# Editing a nanobody against an AbiEii/AbiGii family protein

The target is a nucleotidyl transferase of the AbiEii/AbiGii toxin family from Bacillota, possibly a single domain of the protein.

Target sequence: MKVQSIERTLADKIFAICDYYLQDNITRHSRHLYDIYKLLPLVPLDDTFKNLILEVRNIRATSPICPSANPNISISKLLRQIVEKQSYKTDYDTLTIGLLDEKIPYNTAITALLEIIKSNIFE

Its binding site combines helical residues, including Y21, L22, Q23, H29 and P67, with loop residues such as D24, R28, P64, I65, N70 and I73. The binder is a 120-residue nanobody, numbered sequentially rather than by an antibody scheme.

Starting nanobody: QVQLQESGGGLVQAGGSLRLSCAASGSGYSVNDFGWYRQAPGKEREQVAGIYKVGIINYADSVKGRFTISRDNDTVYLQMNSLKPEDTAVYYCAAVVVDLRNPYETSAYWGQGTQVTVSS

In silico complex, binder last:
């Protein structure tokens, strides 16, 4: 069994939250927001991580189920829309929060997306 | 099962126009996204345009301002204007669908492709 790195796991979840947003398929997927919040402090947002993002985009760019990997789609813009519209809030508050050992509220978890936007790591 | 049928390809002179159509058929599904892709001989397949359920539309830089994607229910269109010889390719539609009885999973389906040839 090949163990996926925490860096790859974080990247995959950021793409996934954007992909589900584009598809308007939010239900039961807000757990990714919590996971991003927990993973983000463990991953340096450096050039190594930026190169990993480019690798993931190259692999997935032609997959219809991974539209956010397309280089013509801005991850930062999608994340800003997710934050502004609170797209995941209802699903998070009604489903995800009840599954967590550590009850992290939506408003706390969403700060991870703001930090990612500020870093410009996906640009 | 979802089936996609493209139409509208053909031979056209440079500067001309074509309109591609792709109809999705089947029961028990919702088509969330459509995309148009193309593959020229000796090149990798690339996305030309995407239309997403959230209301976002995306274009490849090489076709911006010349191509327009649009959708009417389960049919997607690609209006291709000001065609160039480098637009010559097999064009594929793709659909991202959700099974209405299991809406948490998505699947991608592809059409068989339609040839577009742009002569100088």
């Amino acid at each position: 069994m090949k163990v996926q790195s925490i860096e790859r796991t974080l990247a995959d979840k950021i793409f996934a939250i954007c992909d589900y947003y584009l598809q308007d398929n939010i239900t039961r997927h807000s757990r990714h927001l919590y996971d991003i919040y927990k993973l983000l402090p463990l991953v340096p947002l450096d050039d190594t991580f930026k190169n990993l993002i480019l690798e993931v985009r190259n692999i997935r760019a032609t997959s219809p189920i991974c539209p956010s990997a397309n280089p013509n789609i801005s991850i930062s813009k999608l994340l800003r829309q997710i934050v502004e519209k609170q797209s995941y809030k209802t699903d998070y508050d009604t489903l995800t929060i009840g599954l967590l050992d550590e009850k992290i509220p939506y408003n706390t978890a969403i700060t991870a997306l703001l930090e990612i936007i500020k870093s410009n790591i996906f640009e | 099962q979802v089936q996609l049928q493209e139409s509208g390809g053909g031979l056209v002179q440079a500067g001309g126009s074509l309109r591609l159509s792709c109809a999705a058929s089947g029961s028990g599904y919702s088509v969330n996204d459509f995309g148009w892709y193309r593959q020229a001989p000796g090149k990798e397949r690339e996305q030309v345009a995407g239309i997403y359920k959230v209301g976002i539309i995306n274009y490849a830089d090489s076709v911006k301002g010349r191509f327009t994607i649009s959708r009417d229910n389960d049919t997607v269109y690609l209006q291709m204007n000001s065609l160039k010889p480098e637009d010559t390719a097999v064009y594929y539609c793709a659909a991202v669908v959700v099974d209405l009885r299991n809406p948490y999973e998505t699947s991608a389906y592809w059409g068989q492709g339609t040839q577009v040839t742009v002569s100088s």

All structures and binding outcomes here are computed, and none has been tested by experiment. Each variant edits the template, meaning the best nanobody so far.

## Y52T+N58D

In the binder's CDR2, Y52 rests against target L22, P67 and I73, and N58 also meets I73. Is predicted binding lower or higher after Y52T+N58D?

Result: Much lower, and the starting design remains the template. The variant has no reliable pose from which to read contacts. Removing a ring and adding a charge beside nonpolar residues could both be costly, but their effects cannot be separated.

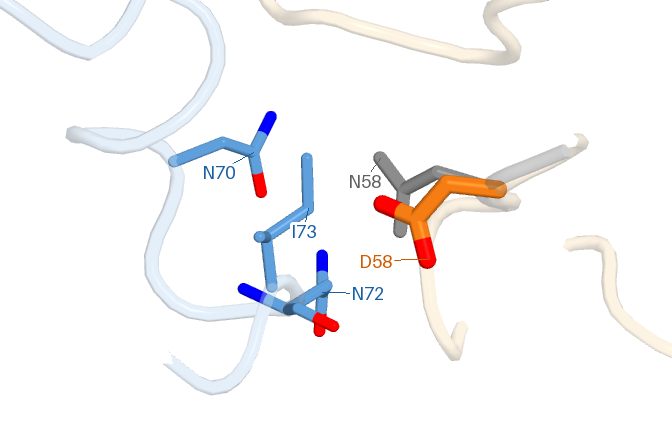
N58D, laid onto the earlier design's pose, with the old side chain gray, the new one orange and target N70, N72 and I73 blue. Each close-up shows one of several predicted models, with close polar atoms joined by dashes; the text follows the consensus of the predictions, so the two can differ.

## D33N+L100Y

Binder D33 in CDR1 touches target Q23, while L100 in CDR3 has no lasting partner. Relative to the template, is D33N+L100Y predicted to be a tighter or a looser binder?

Result: Tighter, and it becomes the template. N33 still touches Q23, Y100 makes no steady contact, and binder Y104 loses its packing against target T27. Removing a negative charge at the interface may help, though the contacts single out neither edit.

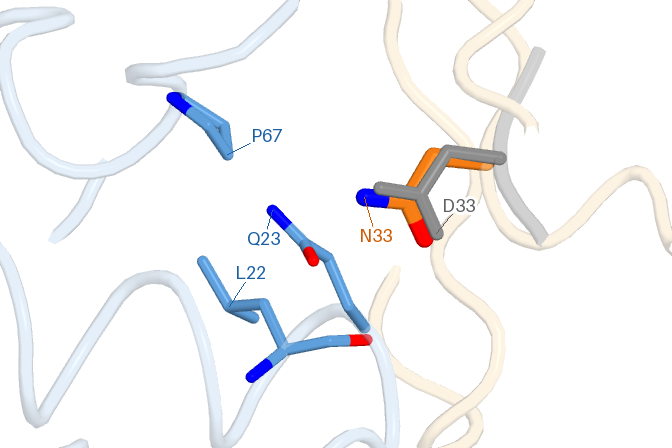
D33N with target L22, Q23 and P67.

## K53E+Y104F

K53 in CDR2 shares a backbone hydrogen bond with target L22 and lies against Q23 and D24. Y104 in CDR3 touches and hydrogen-bonds to target R28. Does K53E+Y104F show enhanced predicted affinity over the template?

Result: No, greatly diminished, so both edits are dropped. E53 keeps the backbone bond but brings a negative charge close to target D24, and F104 meets R28 without the hydrogen bond. Repulsion between the acids is a plausible cause, although Y104F may contribute.

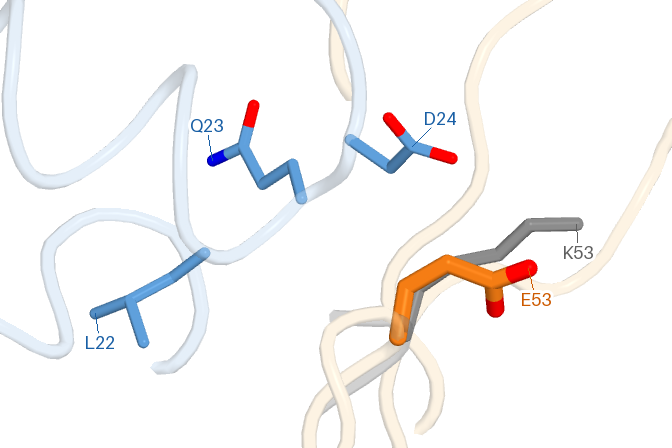
K53E with target L22, Q23 and D24.

## Y52Q

The ring of binder Y52 spans target L22, P67 and I73. Is modelled binding lower or higher after Y52Q?

Result: Lower, and the template stands. Q52 reaches L22 and P67 but not I73. A polar amide probably suits this nonpolar patch poorly, since it gives up water without finding good hydrogen-bond partners.

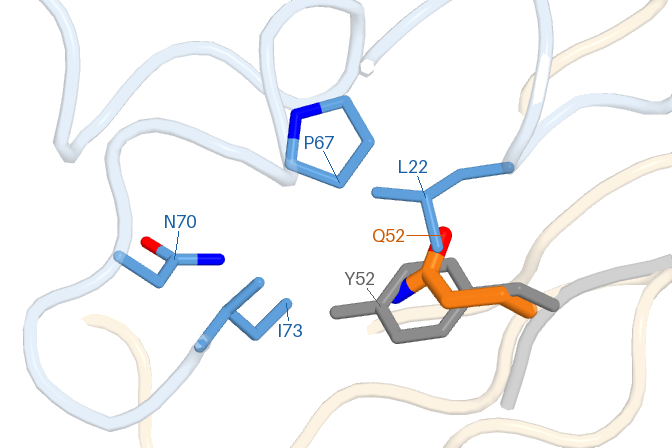
Y52Q with target L22, P67, N70 and I73.

## N33H+P103S

Binder N33 sits against target Q23, and P103 in CDR3 only grazes target N25. Is N33H+P103S expected to bind more tightly or more loosely than the template?

Result: Neither; predicted affinity is about level, and the edits are not kept. H33 adds contact with target P67, while S103 has no steady partner. Binder Y100 and Y104 gain hydrogen bonds to target D24 and N25, respectively, but binder K53 loses its backbone bond to L22. Gains and losses may cancel.

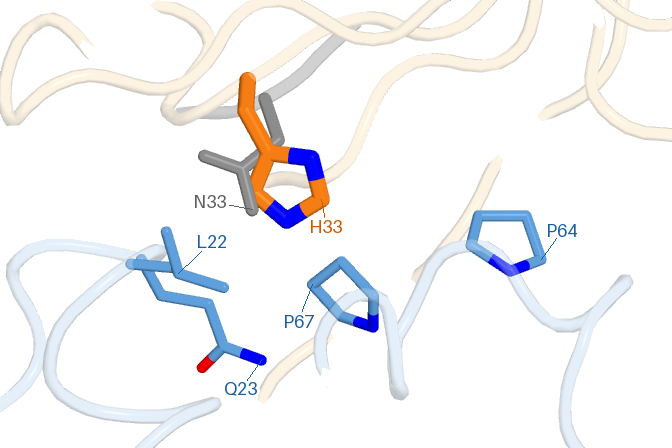
N33H with target L22, Q23, P64 and P67.

## Y104W

Binder Y104 leans on target R28 and hydrogen-bonds to it. Does Y104W show enhanced computed affinity over the template?

Result: No, comparable, so tyrosine stays. W104 still lies against R28, and its backbone bonds to target H29. Either ring seems able to offer the arginine a flat surface.

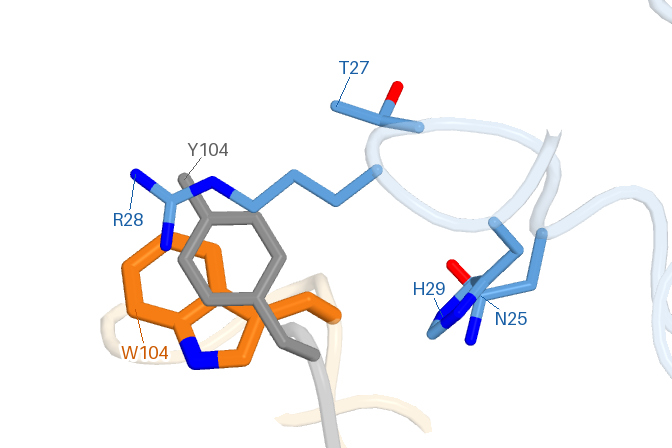
Y104W with target N25, T27, R28 and H29.

## N32K

N32 in CDR1 hydrogen-bonds to the backbone of target Q23. Is predicted binding lower or higher after N32K?

Result: Higher, and N32K joins the template. K32 packs against Q23 in place of the hydrogen bond, and binder Y104 regains target T27. Lysine's long chain may supply better packing, and its charge may suit nearby target D24, though no salt bridge appears.

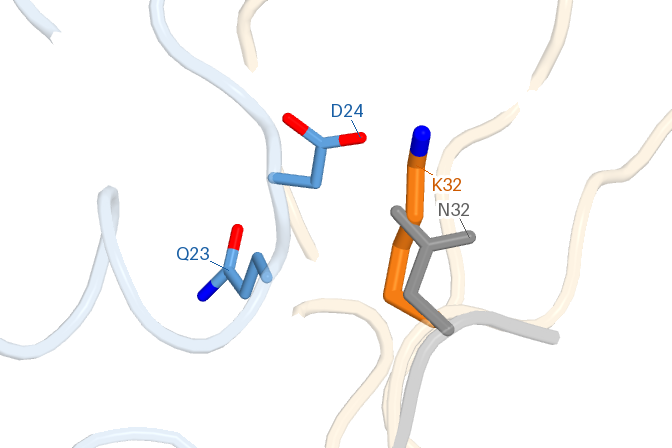
N32K with target Q23 and D24.

## Y52Q+Y104F

Binder Y52 covers target L22, P67 and I73. Binder Y104 now rests on target T27 and R28, with its backbone bonded to H29. Relative to the template, is Y52Q+Y104F modelled as a tighter or a looser binder?

Result: Looser, and it is set aside. F104 preserves the tyrosine's contacts, whereas Q52 loses I73, and several contacts shift elsewhere. Because Y52Q alone also lowers predicted binding, it is the likelier cause.

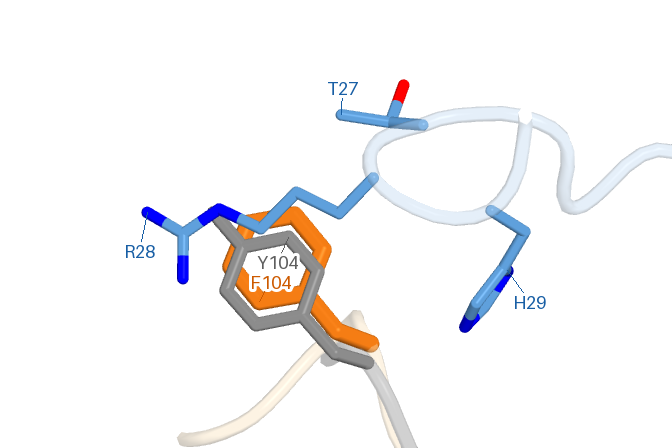
Y104F with target T27, R28 and H29.

## Y52W+Y104W

The same binder tyrosines, Y52 on the target's L22 patch and Y104 on its T27 and R28, both become tryptophan. Does Y52W+Y104W show enhanced predicted affinity?

Result: No, sharply diminished, and the template is unchanged. No dependable pose emerges. Since Y104W alone is tolerated in an earlier template, the bulkier ring may fail to fit at position 52.

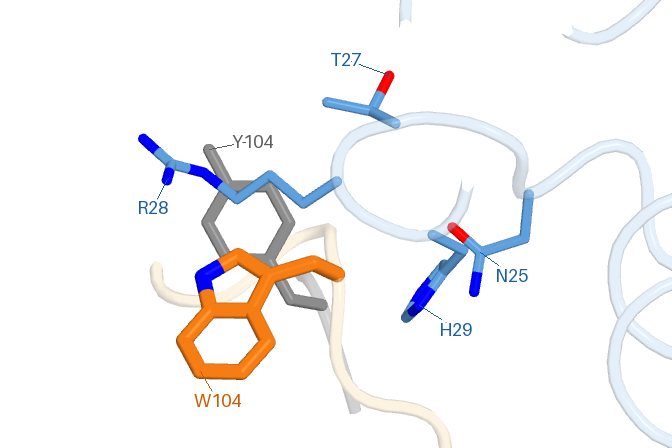
Y104W with target N25, T27, R28 and H29.

## K53F+Y59S

Binder K53 lies along target Q23 and D24, while Y59, also in CDR2, just brushes target N72. Is computed binding lower or higher after K53F+Y59S?

Result: Lower, so neither edit is kept. F53 retains the backbone bond to target L22 and touches L22 and D24, and S59 stays marginal. Neighbouring binder V54, however, loses its own backbone bond to L22. That loss, or the missing positive charge near D24, may matter, but a role for Y59S cannot be excluded.

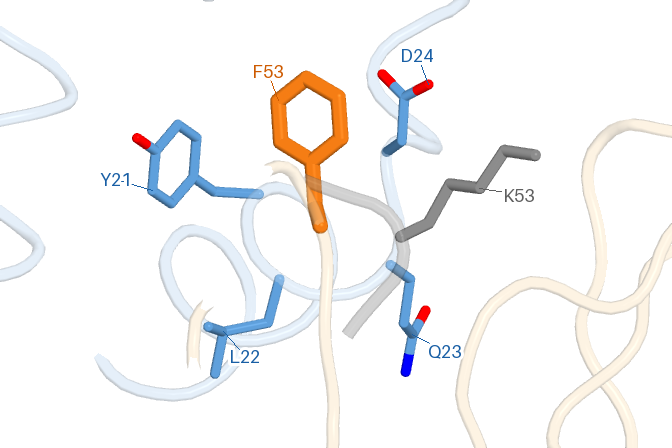
K53F with target Y21, L22, Q23 and D24.

## K53R

Binder K53 pairs its backbone with target L22 and contacts Q23 and D24. Is K53R predicted to be a tighter or a looser binder than the template?

Result: Neither; expected affinity roughly matches, and lysine stays. R53 makes the same contacts, suggesting that either long, positive side chain suits the place beside acidic D24.

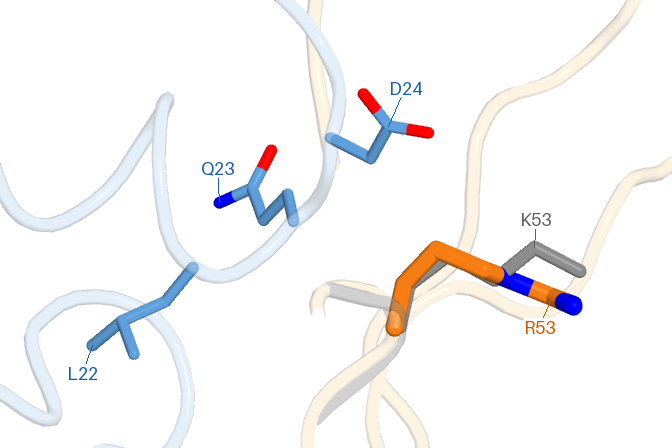
K53R with target L22, Q23 and D24.

## Y52L+Y104G

Binder Y52 meets target L22, P67 and I73, and binder Y104 covers target T27 and R28. Does Y52L+Y104G show enhanced modelled affinity over the template?

Result: No, greatly diminished, and the variant is discarded. L52 keeps L22 and P67. G104 holds the backbone bond to target H29 but loses all its packing, and binder K53 loses its bond to L22. Glycine removes a broad surface and may loosen CDR3, a plausible explanation that this pair of edits cannot confirm.

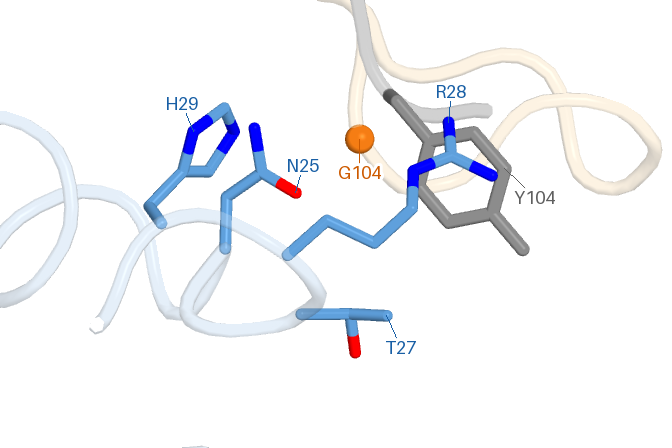
Y104G with target N25, T27, R28 and H29.

## Y52V

Here binder Y52, lying on target L22, P67 and I73, gives way to a small branched side chain. Is predicted binding lower or higher after Y52V?

Result: Neither; it is essentially the same, and the template keeps tyrosine. V52 touches only L22 and P67, so reaching I73 appears dispensable. Glutamine touches the same pair and fares worse, which points to nonpolar character as the useful property. New hydrogen bonds from binder K32 and N33 may also offset losses elsewhere.

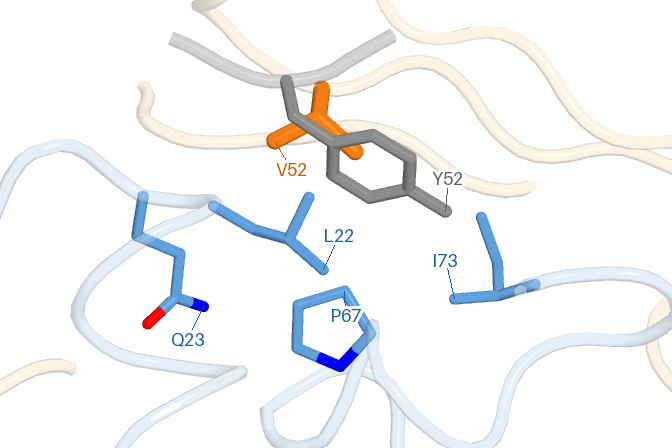
Y52V with target L22, Q23, P67 and I73.

## N58S+T106S

N58 in CDR2 touches target I73, and T106 in CDR3 rests against target Q23. Relative to the template, is N58S+T106S computed to be a tighter or a looser binder?

Result: Tighter, and both edits enter the template. S58 maintains contact with I73, while S106 now hydrogen-bonds to Q23. The smaller serine may turn its hydroxyl toward the glutamine more easily, although either edit could carry the gain.

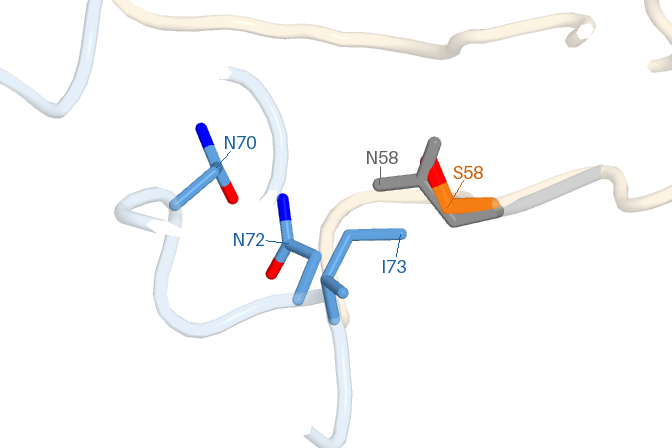
N58S with target N70, N72 and I73.

## S106T+S107F

Binder S106 hydrogen-bonds to target Q23, and its neighbour S107 skims target I65. Does S106T+S107F show enhanced predicted affinity over the template?

Result: No, diminished, so both serines stay. T106 loses the hydrogen bond and makes only glancing contacts, F107 still hardly reaches I65, and binder V54 loses its backbone bond to target L22. This fits a useful role for S106, though the bulky phenylalanine could also be responsible.

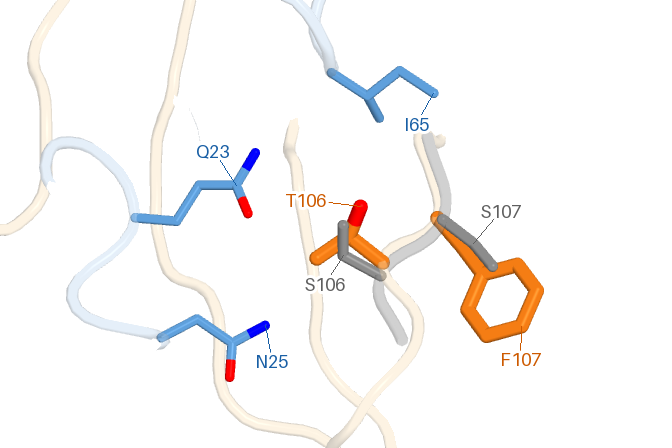
S106T+S107F with target Q23, N25 and I65.

## Y52N

Binder Y52 still lies across target L22, P67 and I73. Is expected binding lower or higher after Y52N?

Result: Much lower, and the template holds. N52 touches only L22, and new hydrogen bonds from binder Y59 and D61 to target N72 do not compensate. A short polar amide probably covers this nonpolar patch especially poorly.

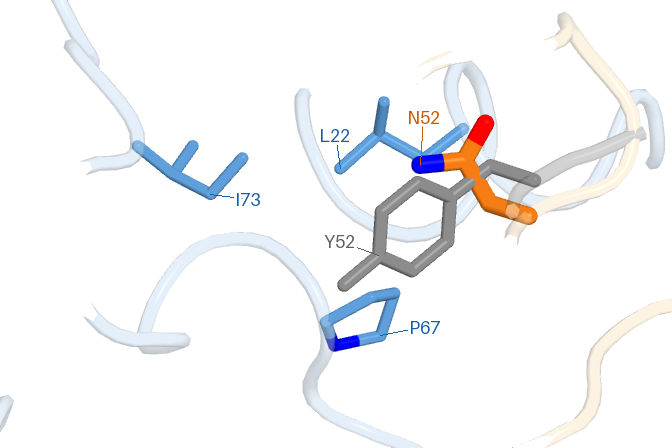
Y52N with target L22, P67 and I73.

## N32K+D33N+N58S+L100Y+T106S

The best design overall carries these five edits. Its predicted binding is far better than that of the starting nanobody, and its interface is modelled with confidence.

Final nanobody: QVQLQESGGGLVQAGGSLRLSCAASGSGYSVKNFGWYRQAPGKEREQVAGIYKVGIISYADSVKGRFTISRDNDTVYLQMNSLKPEDTAVYYCAAVVVDYRNPYESSAYWGQGTQVTVSS

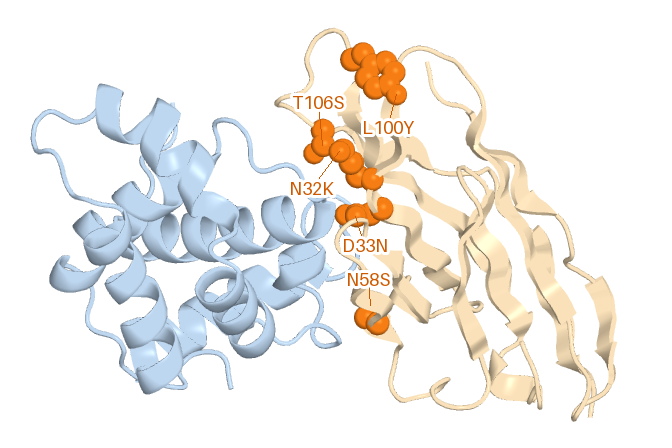
The whole final complex, with the target pale blue, the binder pale orange and side chains that differ from the start as orange spheres.

## What does this target want from a binder?

The predictions favor a largely nonpolar side chain at binder position 52, over target L22 and P67, where tyrosine and valine both serve. Next to it, binder residues 53 and 54 pair their backbones with L22, and lysine or arginine at 53 suits target D24. An aromatic ring at binder 104 covers target R28.

Around target Q23, the favored binder residues are K32, N33 and S106, with only the gain from K32 shown in isolation. Binder S58, introduced together with S106, touches target I73. Binder Y37, A94, V96, A108 and W110 surround target P64, but no variant tests them.

The predictions argue most clearly against polar amides at binder 52. On the less certain evidence of paired edits, they also discourage tryptophan at 52, an acid or phenylalanine at 53, glycine at 104, and the combinations Y52T+N58D and S106T+S107F.